A nanobody against a BlaI/MecI/CopY family regulator

A glutamate midway along an acidic helix is the landmark of this site, with leucines beside it and a lysine-rich turn nearby. The target is a BlaI/MecI/CopY family transcriptional regulator from Bradymonadaceae, possibly just one domain of it. All structures and outcomes here are computed, and none is measured.

Target: MNADVSHLGELEMTVLEYVWEHGESDVKSAHRAFGEERGITHNTVQSTFKRLWTKKLLSRHKKGHAYIYSQRVDRRELTELLVGELVAETDMHVALEAFVNLADRAGAGTLDALEALIAAKRQASDESQ

Starting nanobody: EVQLVESGGGLVQPGGSLRLSCAASGRNFSVYFMGWFRQAPGQEREFVALISPRGSIIDYSDSAKGRFTISRDNAKNTVYLQMNSLKPEDTGVYFCAAWGLLNPEFYYWGQGTQVTVSS

The predicted pose of the binder on its target:
């Protein structure tokens, strides 16, 4: 993976997790909550919110003089977006085989957990028929 | 290898409707954001609409909101733009695009389809 194309930076994840925890936030609140202790400027936190909004991971609305940012995806949906794209950059069969091999190597019960997830997904499809 | 092919453009009178289609091939785009952009002569390419892989995120430009509807059929690897109440300022070449979060500044582009709204 090229370092210039990393999917989400550490600060972007920090902002997302903050918004997920609080439901919504303005830049000032987030800067006070984690930016000051990390030595990060208000402007840097602001540009991070804007990047996430540009990526469609946050929504925003104006309240008075400031934007209020809210989540557009939760952690599960973000994970699906990122993993899905990674899988699409290779052959689907190769990607699935790699997931099964990783589950097998991860230890006791991981293959059983994967099988249970597949079964649950198939059950849901049958019931919505 | 990777191709996005637009269709459905044409000449239409003001107030009319068109439905654009974009068929994708060479890759499974069901996990990518897809969208429509347009470009009038001498102007920059501008955003029209986007839709996330599962359709949970849908955005429109101000000029498209209320008149255009984006949708996708992942089984057909296809995205659509239903355009209603067309105006002369909607005239331009409409491009289909696909992108992901891993490389958010890299877009796959189609060749475009011409839409002309004129009396």

Numbering runs sequentially along each chain, not by an antibody scheme. The landmark is target Glu85, which the nanobody meets with Tyr32 of CDR1 and the CDR3 backbone, while CDR2 lies against target Lys56, Arg72, Glu77 and Glu80. Each mutant edits the best nanobody so far, called the reference, and is compared with it.

The first mutant changes Asp59 to Ser in CDR2 and Leu102 to Ile in CDR3. Asp59 forms salt bridges with target Lys56 and Arg72; Leu102 rests on target Glu85 and Leu86, its backbone hydrogen-bonding to Glu85. Predicted binding is greatly reduced. No reliable pose emerges, perhaps because of the lost charge or the new branching near the backbone.

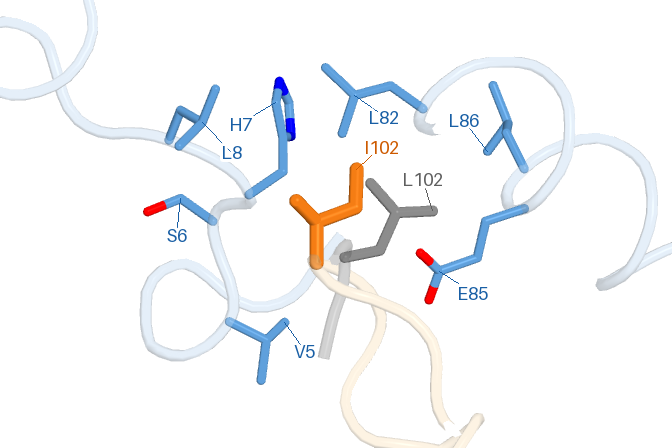
Leu102 to Ile overlaid on the reference pose near target Glu85 and Leu86, with the old side chain gray, the new one orange and the target blue. Each close-up shows one of several predicted models, with close polar atoms joined by dashes; the discussion ignores those that don't recur across predictions.

With the start still the reference, the next mutant takes Gly100 to Asn and Leu102 to Glu. Both lie against target Glu85, the glycine only lightly. Computed binding goes down sharply, and the nanobody cannot be placed with confidence. An acid beside Glu85 could be repelled, but the edits are not separated.

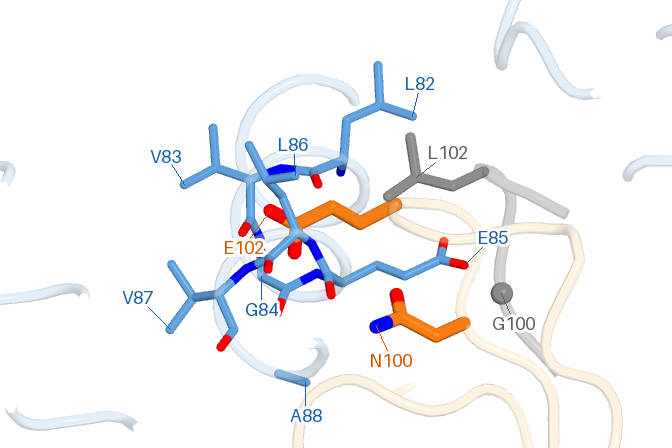
Gly100 to Asn and Leu102 to Glu overlaid on the reference pose, along target Leu82 to Ala88.

Leu101 to Phe alters a CDR3 residue that sits on target Leu81 and Leu82 and hydrogen-bonds through its backbone to Glu85. Predicted binding is improved, and this becomes the reference. The ring keeps those contacts and also reaches target Leu57 and Leu78, so it probably fills a hydrophobic pocket more completely.

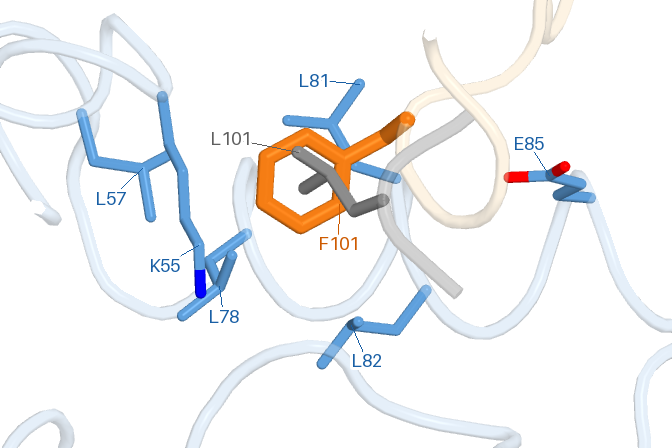
Leu101 to Phe among target Leu57, Leu78, Leu81 and Leu82.

In CDR2, Ser56 to Arg replaces a small hydrogen-bond partner of target Glu77. The mutant is predicted to bind far more weakly and is dropped. It has no dependable pose. Although the surface is acidic, the nanobody's Arg54 already pairs with target Glu80, and another arginine may crowd or repel it.

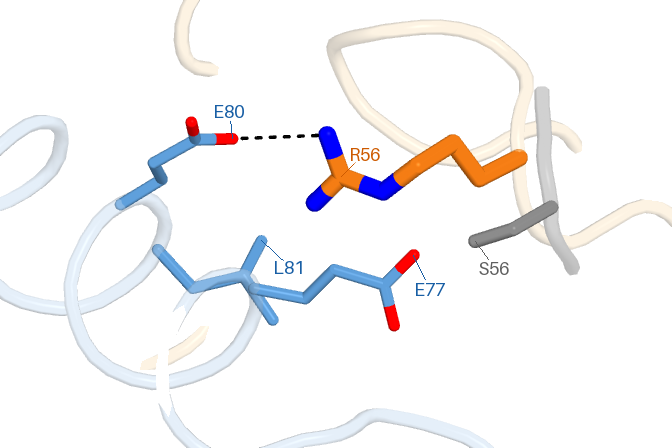
Ser56 to Arg beside target Glu77, Glu80 and Leu81.

Arg54 to Tyr edits that neighbor, which leans on target Glu77 besides pairing with Glu80. This is predicted to impair binding, so Arg54 stays. Tyrosine merely lies against Glu80, apparently offering no polar bond in exchange for the salt bridge.

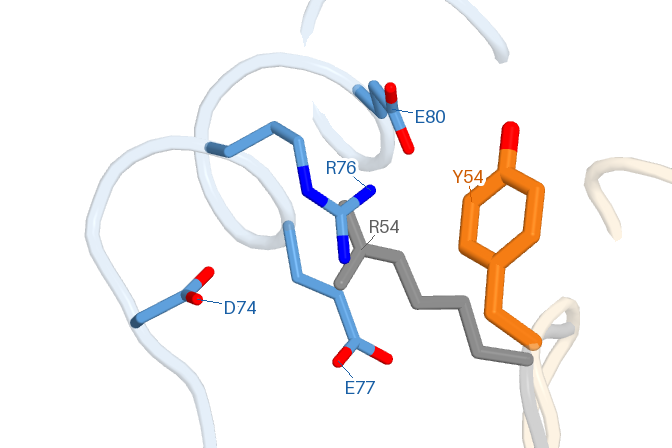
Arg54 to Tyr near target Glu77 and Glu80.

Another mutant combines Arg54 to Asn with Gly100 to Arg, replacing the partner of target Glu80 and the glycine that grazes Glu85. Computed binding goes up, and both edits enter the reference. Asn54 hydrogen-bonds to Glu80, while Arg100 forms salt bridges with target Glu85 and Glu89 and covers Ala88. The pose shifts, bringing nanobody Phe33 onto target Lys56 and costing Leu102 its backbone bond. The new charge pairing is a plausible cause, though this mutant cannot apportion credit.

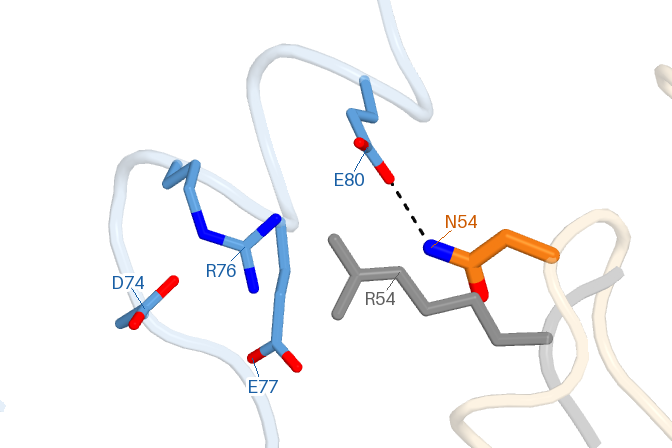
Arg54 to Asn near target Glu77 and Glu80.

Asn28 to Asp in CDR1 comes together with Leu102 to Glu. Asn28 brushes target Val87, Ala88 and Met92, and Leu102 now rests on target His7, Lys55 and Glu85. Predicted binding is reduced, and neither edit is kept. Asp28 holds no lasting contact, whereas Glu102 pairs with target Lys55 and hydrogen-bonds to the Leu8 backbone. Those gains do not explain the decline; added negative charge near an acidic helix might.

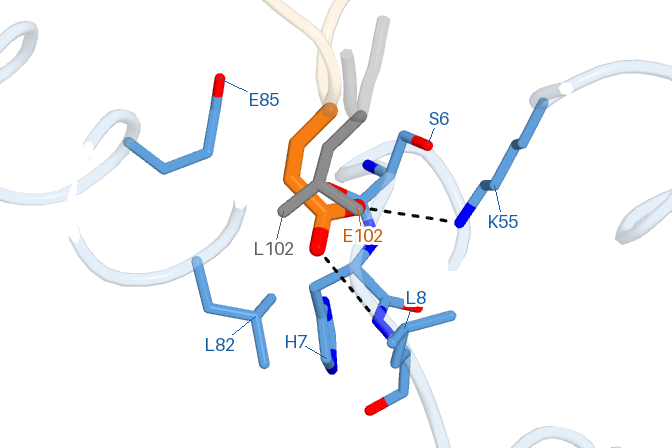
Leu102 to Glu among target His7, Leu8, Lys55 and Glu85.

Asn103 to Ile changes a CDR3 residue that only skims target Ser6. Predicted binding is essentially unchanged, and the reference stands. Isoleucine finds no stable partner, suggesting that this position contributes little in the present pose.

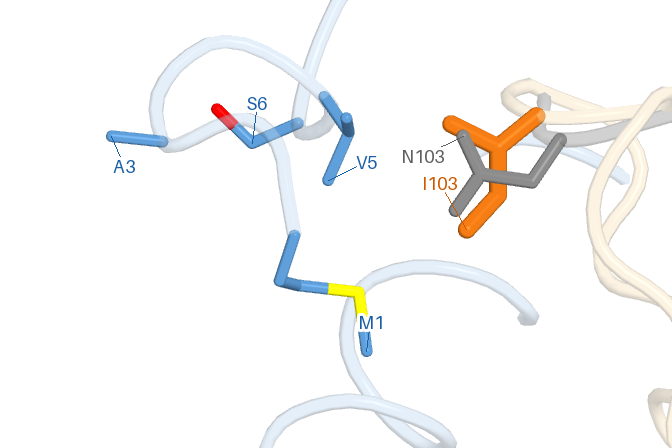
Asn103 to Ile near target Val5 and Ser6.

Ser56 to Arg is next paired with Leu102 to Gln. The serine now hardly reaches target Glu77, and the leucine lies on His7, Lys55 and Glu85. This mutant is predicted to bind more tightly and becomes the reference. Arg56 forms a salt bridge with target Glu80, and Gln102 hydrogen-bonds to target Lys55 and the His7 backbone without adding charge. Nanobody Arg27 also picks up target Asp91. Arg56 may be tolerated now because Arg54 is gone, though the pose and position 102 differ too.

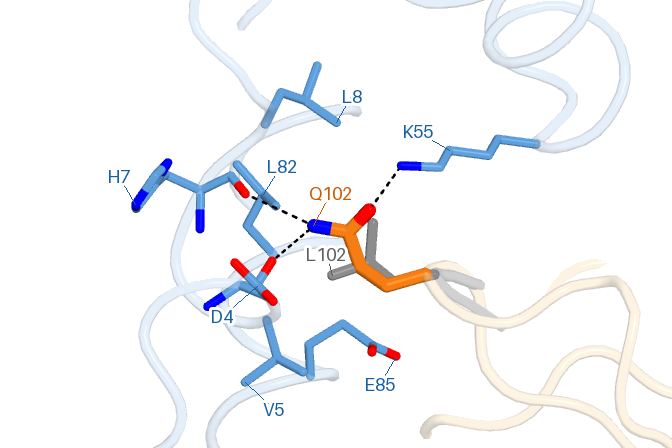
Leu102 to Gln among target Val5, His7, Lys55 and Glu85.

Phe33 to Ala in CDR1 accompanies Ile58 to Leu in CDR2. Phe33 lies against target Lys56, while Ile58 just grazes Arg72. Computed binding falls steeply, and both are discarded. Ala33 only brushes target Leu81, Leu58 stays peripheral, and the pose moves, pulling nanobody Asn28 off target Val87. Losing the ring's support is the likelier cause, but it is not tested alone.

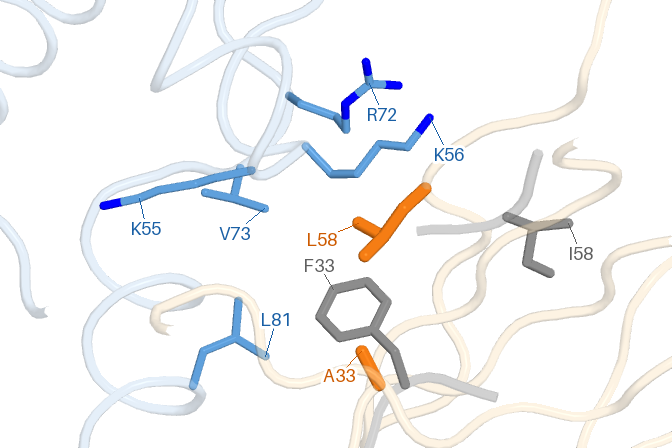
Phe33 to Ala and Ile58 to Leu, with target Lys56, Arg72, Val73 and Leu81.

Phe101 to Trp enlarges the ring held among target Lys55, Leu57, Leu81, Leu82 and Glu85. Predicted binding is strongly reduced, so Phe stays. Tryptophan reaches target Leu8 and hydrogen-bonds to the Leu81 backbone, but the bond to Glu85 disappears, as do CDR1's links to target Val87 and Asp91. The larger ring probably disturbs how the whole nanobody sits.

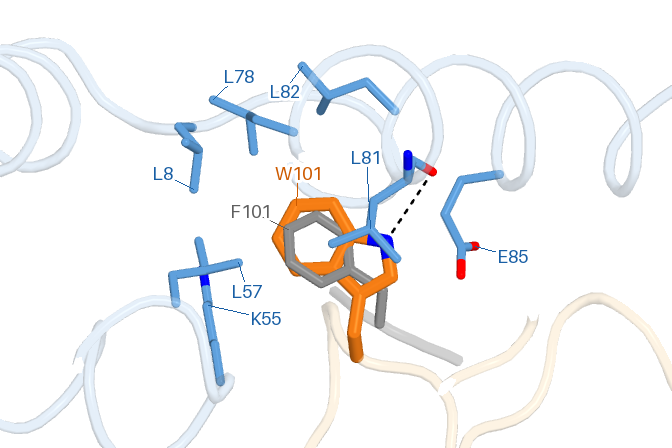
Phe101 to Trp among target Leu8, Leu57, Leu81, Leu82 and Glu85.

Val31 to Gly with Phe101 to Leu shrinks both the pocket residue and a CDR1 side chain covering target Gly84, Val87 and Ala88. The pair is predicted to impair binding and is not retained. Gly31 scarcely meets the helix, Leu101 loses target Leu81, and CDR1 again releases Val87 and Asp91. Poorer packing at either position could be responsible.

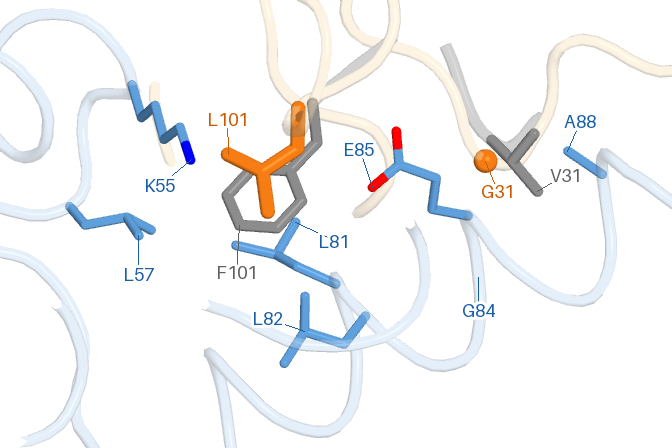
Val31 to Gly and Phe101 to Leu, with target Leu57, Leu81, Leu82, Gly84 and Ala88.

Phe101 to Asp puts a carboxylate where the ring meets the target's leucines and Glu85. Computed binding goes down a long way, leaving the reference in place. No trustworthy pose is found, presumably because a charge is costly to bury among leucines and next to another acid.

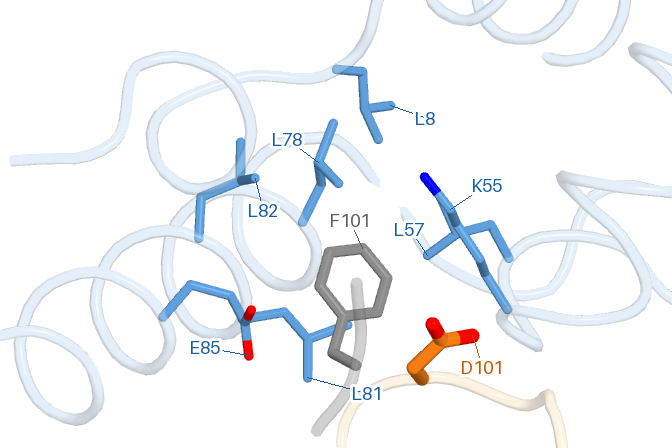
Phe101 to Asp overlaid on the reference pose, among target Leu57, Leu81, Leu82 and Glu85.

Arg56 to Tyr replaces the CDR2 side chain paired with target Glu80. The mutant is predicted to bind more weakly and is set aside. Tyrosine settles on target Glu77, and CDR1 loses touch with Val87. As at position 54, a ring seems a poor substitute for a polar bond to Glu80.

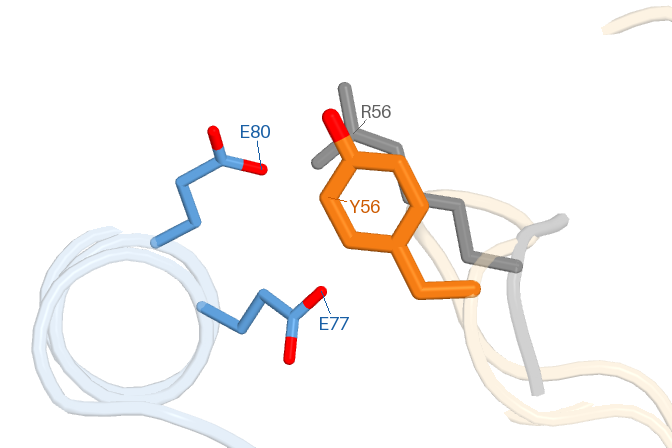
Arg56 to Tyr beside target Glu77 and Glu80.

Arg100 to Asn swaps the residue spanning target Glu85, Ala88 and Glu89. Predicted binding is reduced, and the arginine is kept. Asn100 only rests on Glu85, and neighboring Phe101 loses its backbone bond to that glutamate. This single edit supports a real contribution from Arg100 in the model, probably through both charge and reach.

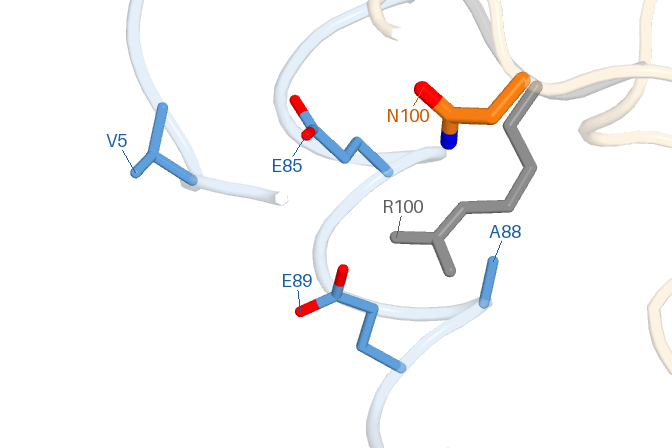
Arg100 to Asn near target Glu85, Ala88 and Glu89.

The best design carries Arg54 to Asn, Ser56 to Arg, Gly100 to Arg, Leu101 to Phe and Leu102 to Gln. It has a confidently modelled interface and is predicted to bind far more tightly than the start.

Final nanobody: EVQLVESGGGLVQPGGSLRLSCAASGRNFSVYFMGWFRQAPGQEREFVALISPNGRIIDYSDSAKGRFTISRDNAKNTVYLQMNSLKPEDTGVYFCAAWRFQNPEFYYWGQGTQVTVSS

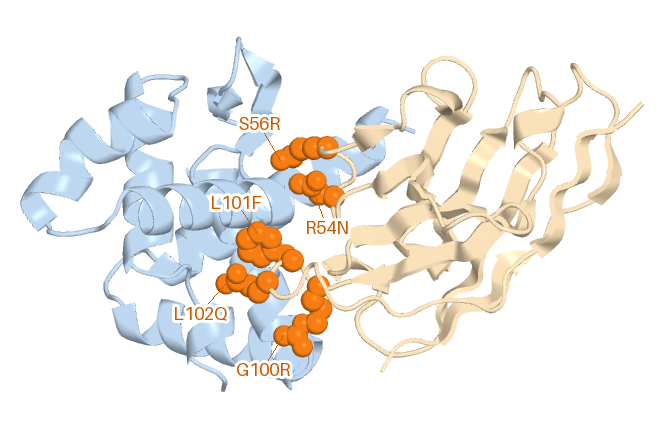
The final complex, target pale blue and nanobody pale orange, with side chains that differ from the start as orange spheres.

The predictions favor a hydrophobic anchor surrounded by polar partners. The pocket formed by target Leu57, Leu81 and Leu82 prefers Phe at nanobody position 101: Leu appears too small, Trp too large and Asp incompatible. Target Glu85 and Glu89 favor Arg at 100, and Glu80 is well served by Asn54 with Arg56. At 102, neutral Gln suits target His7 and Lys55, though it is only tested alongside another edit.

On similarly paired evidence, Val31, Phe33 and Asp59 are worth keeping against target Val87, Lys56 and Arg72, respectively, while position 103 looks tolerant. The predictions argue against added acids near the acidic helix, tyrosine at 54 or 56, and arginines at both of those positions together.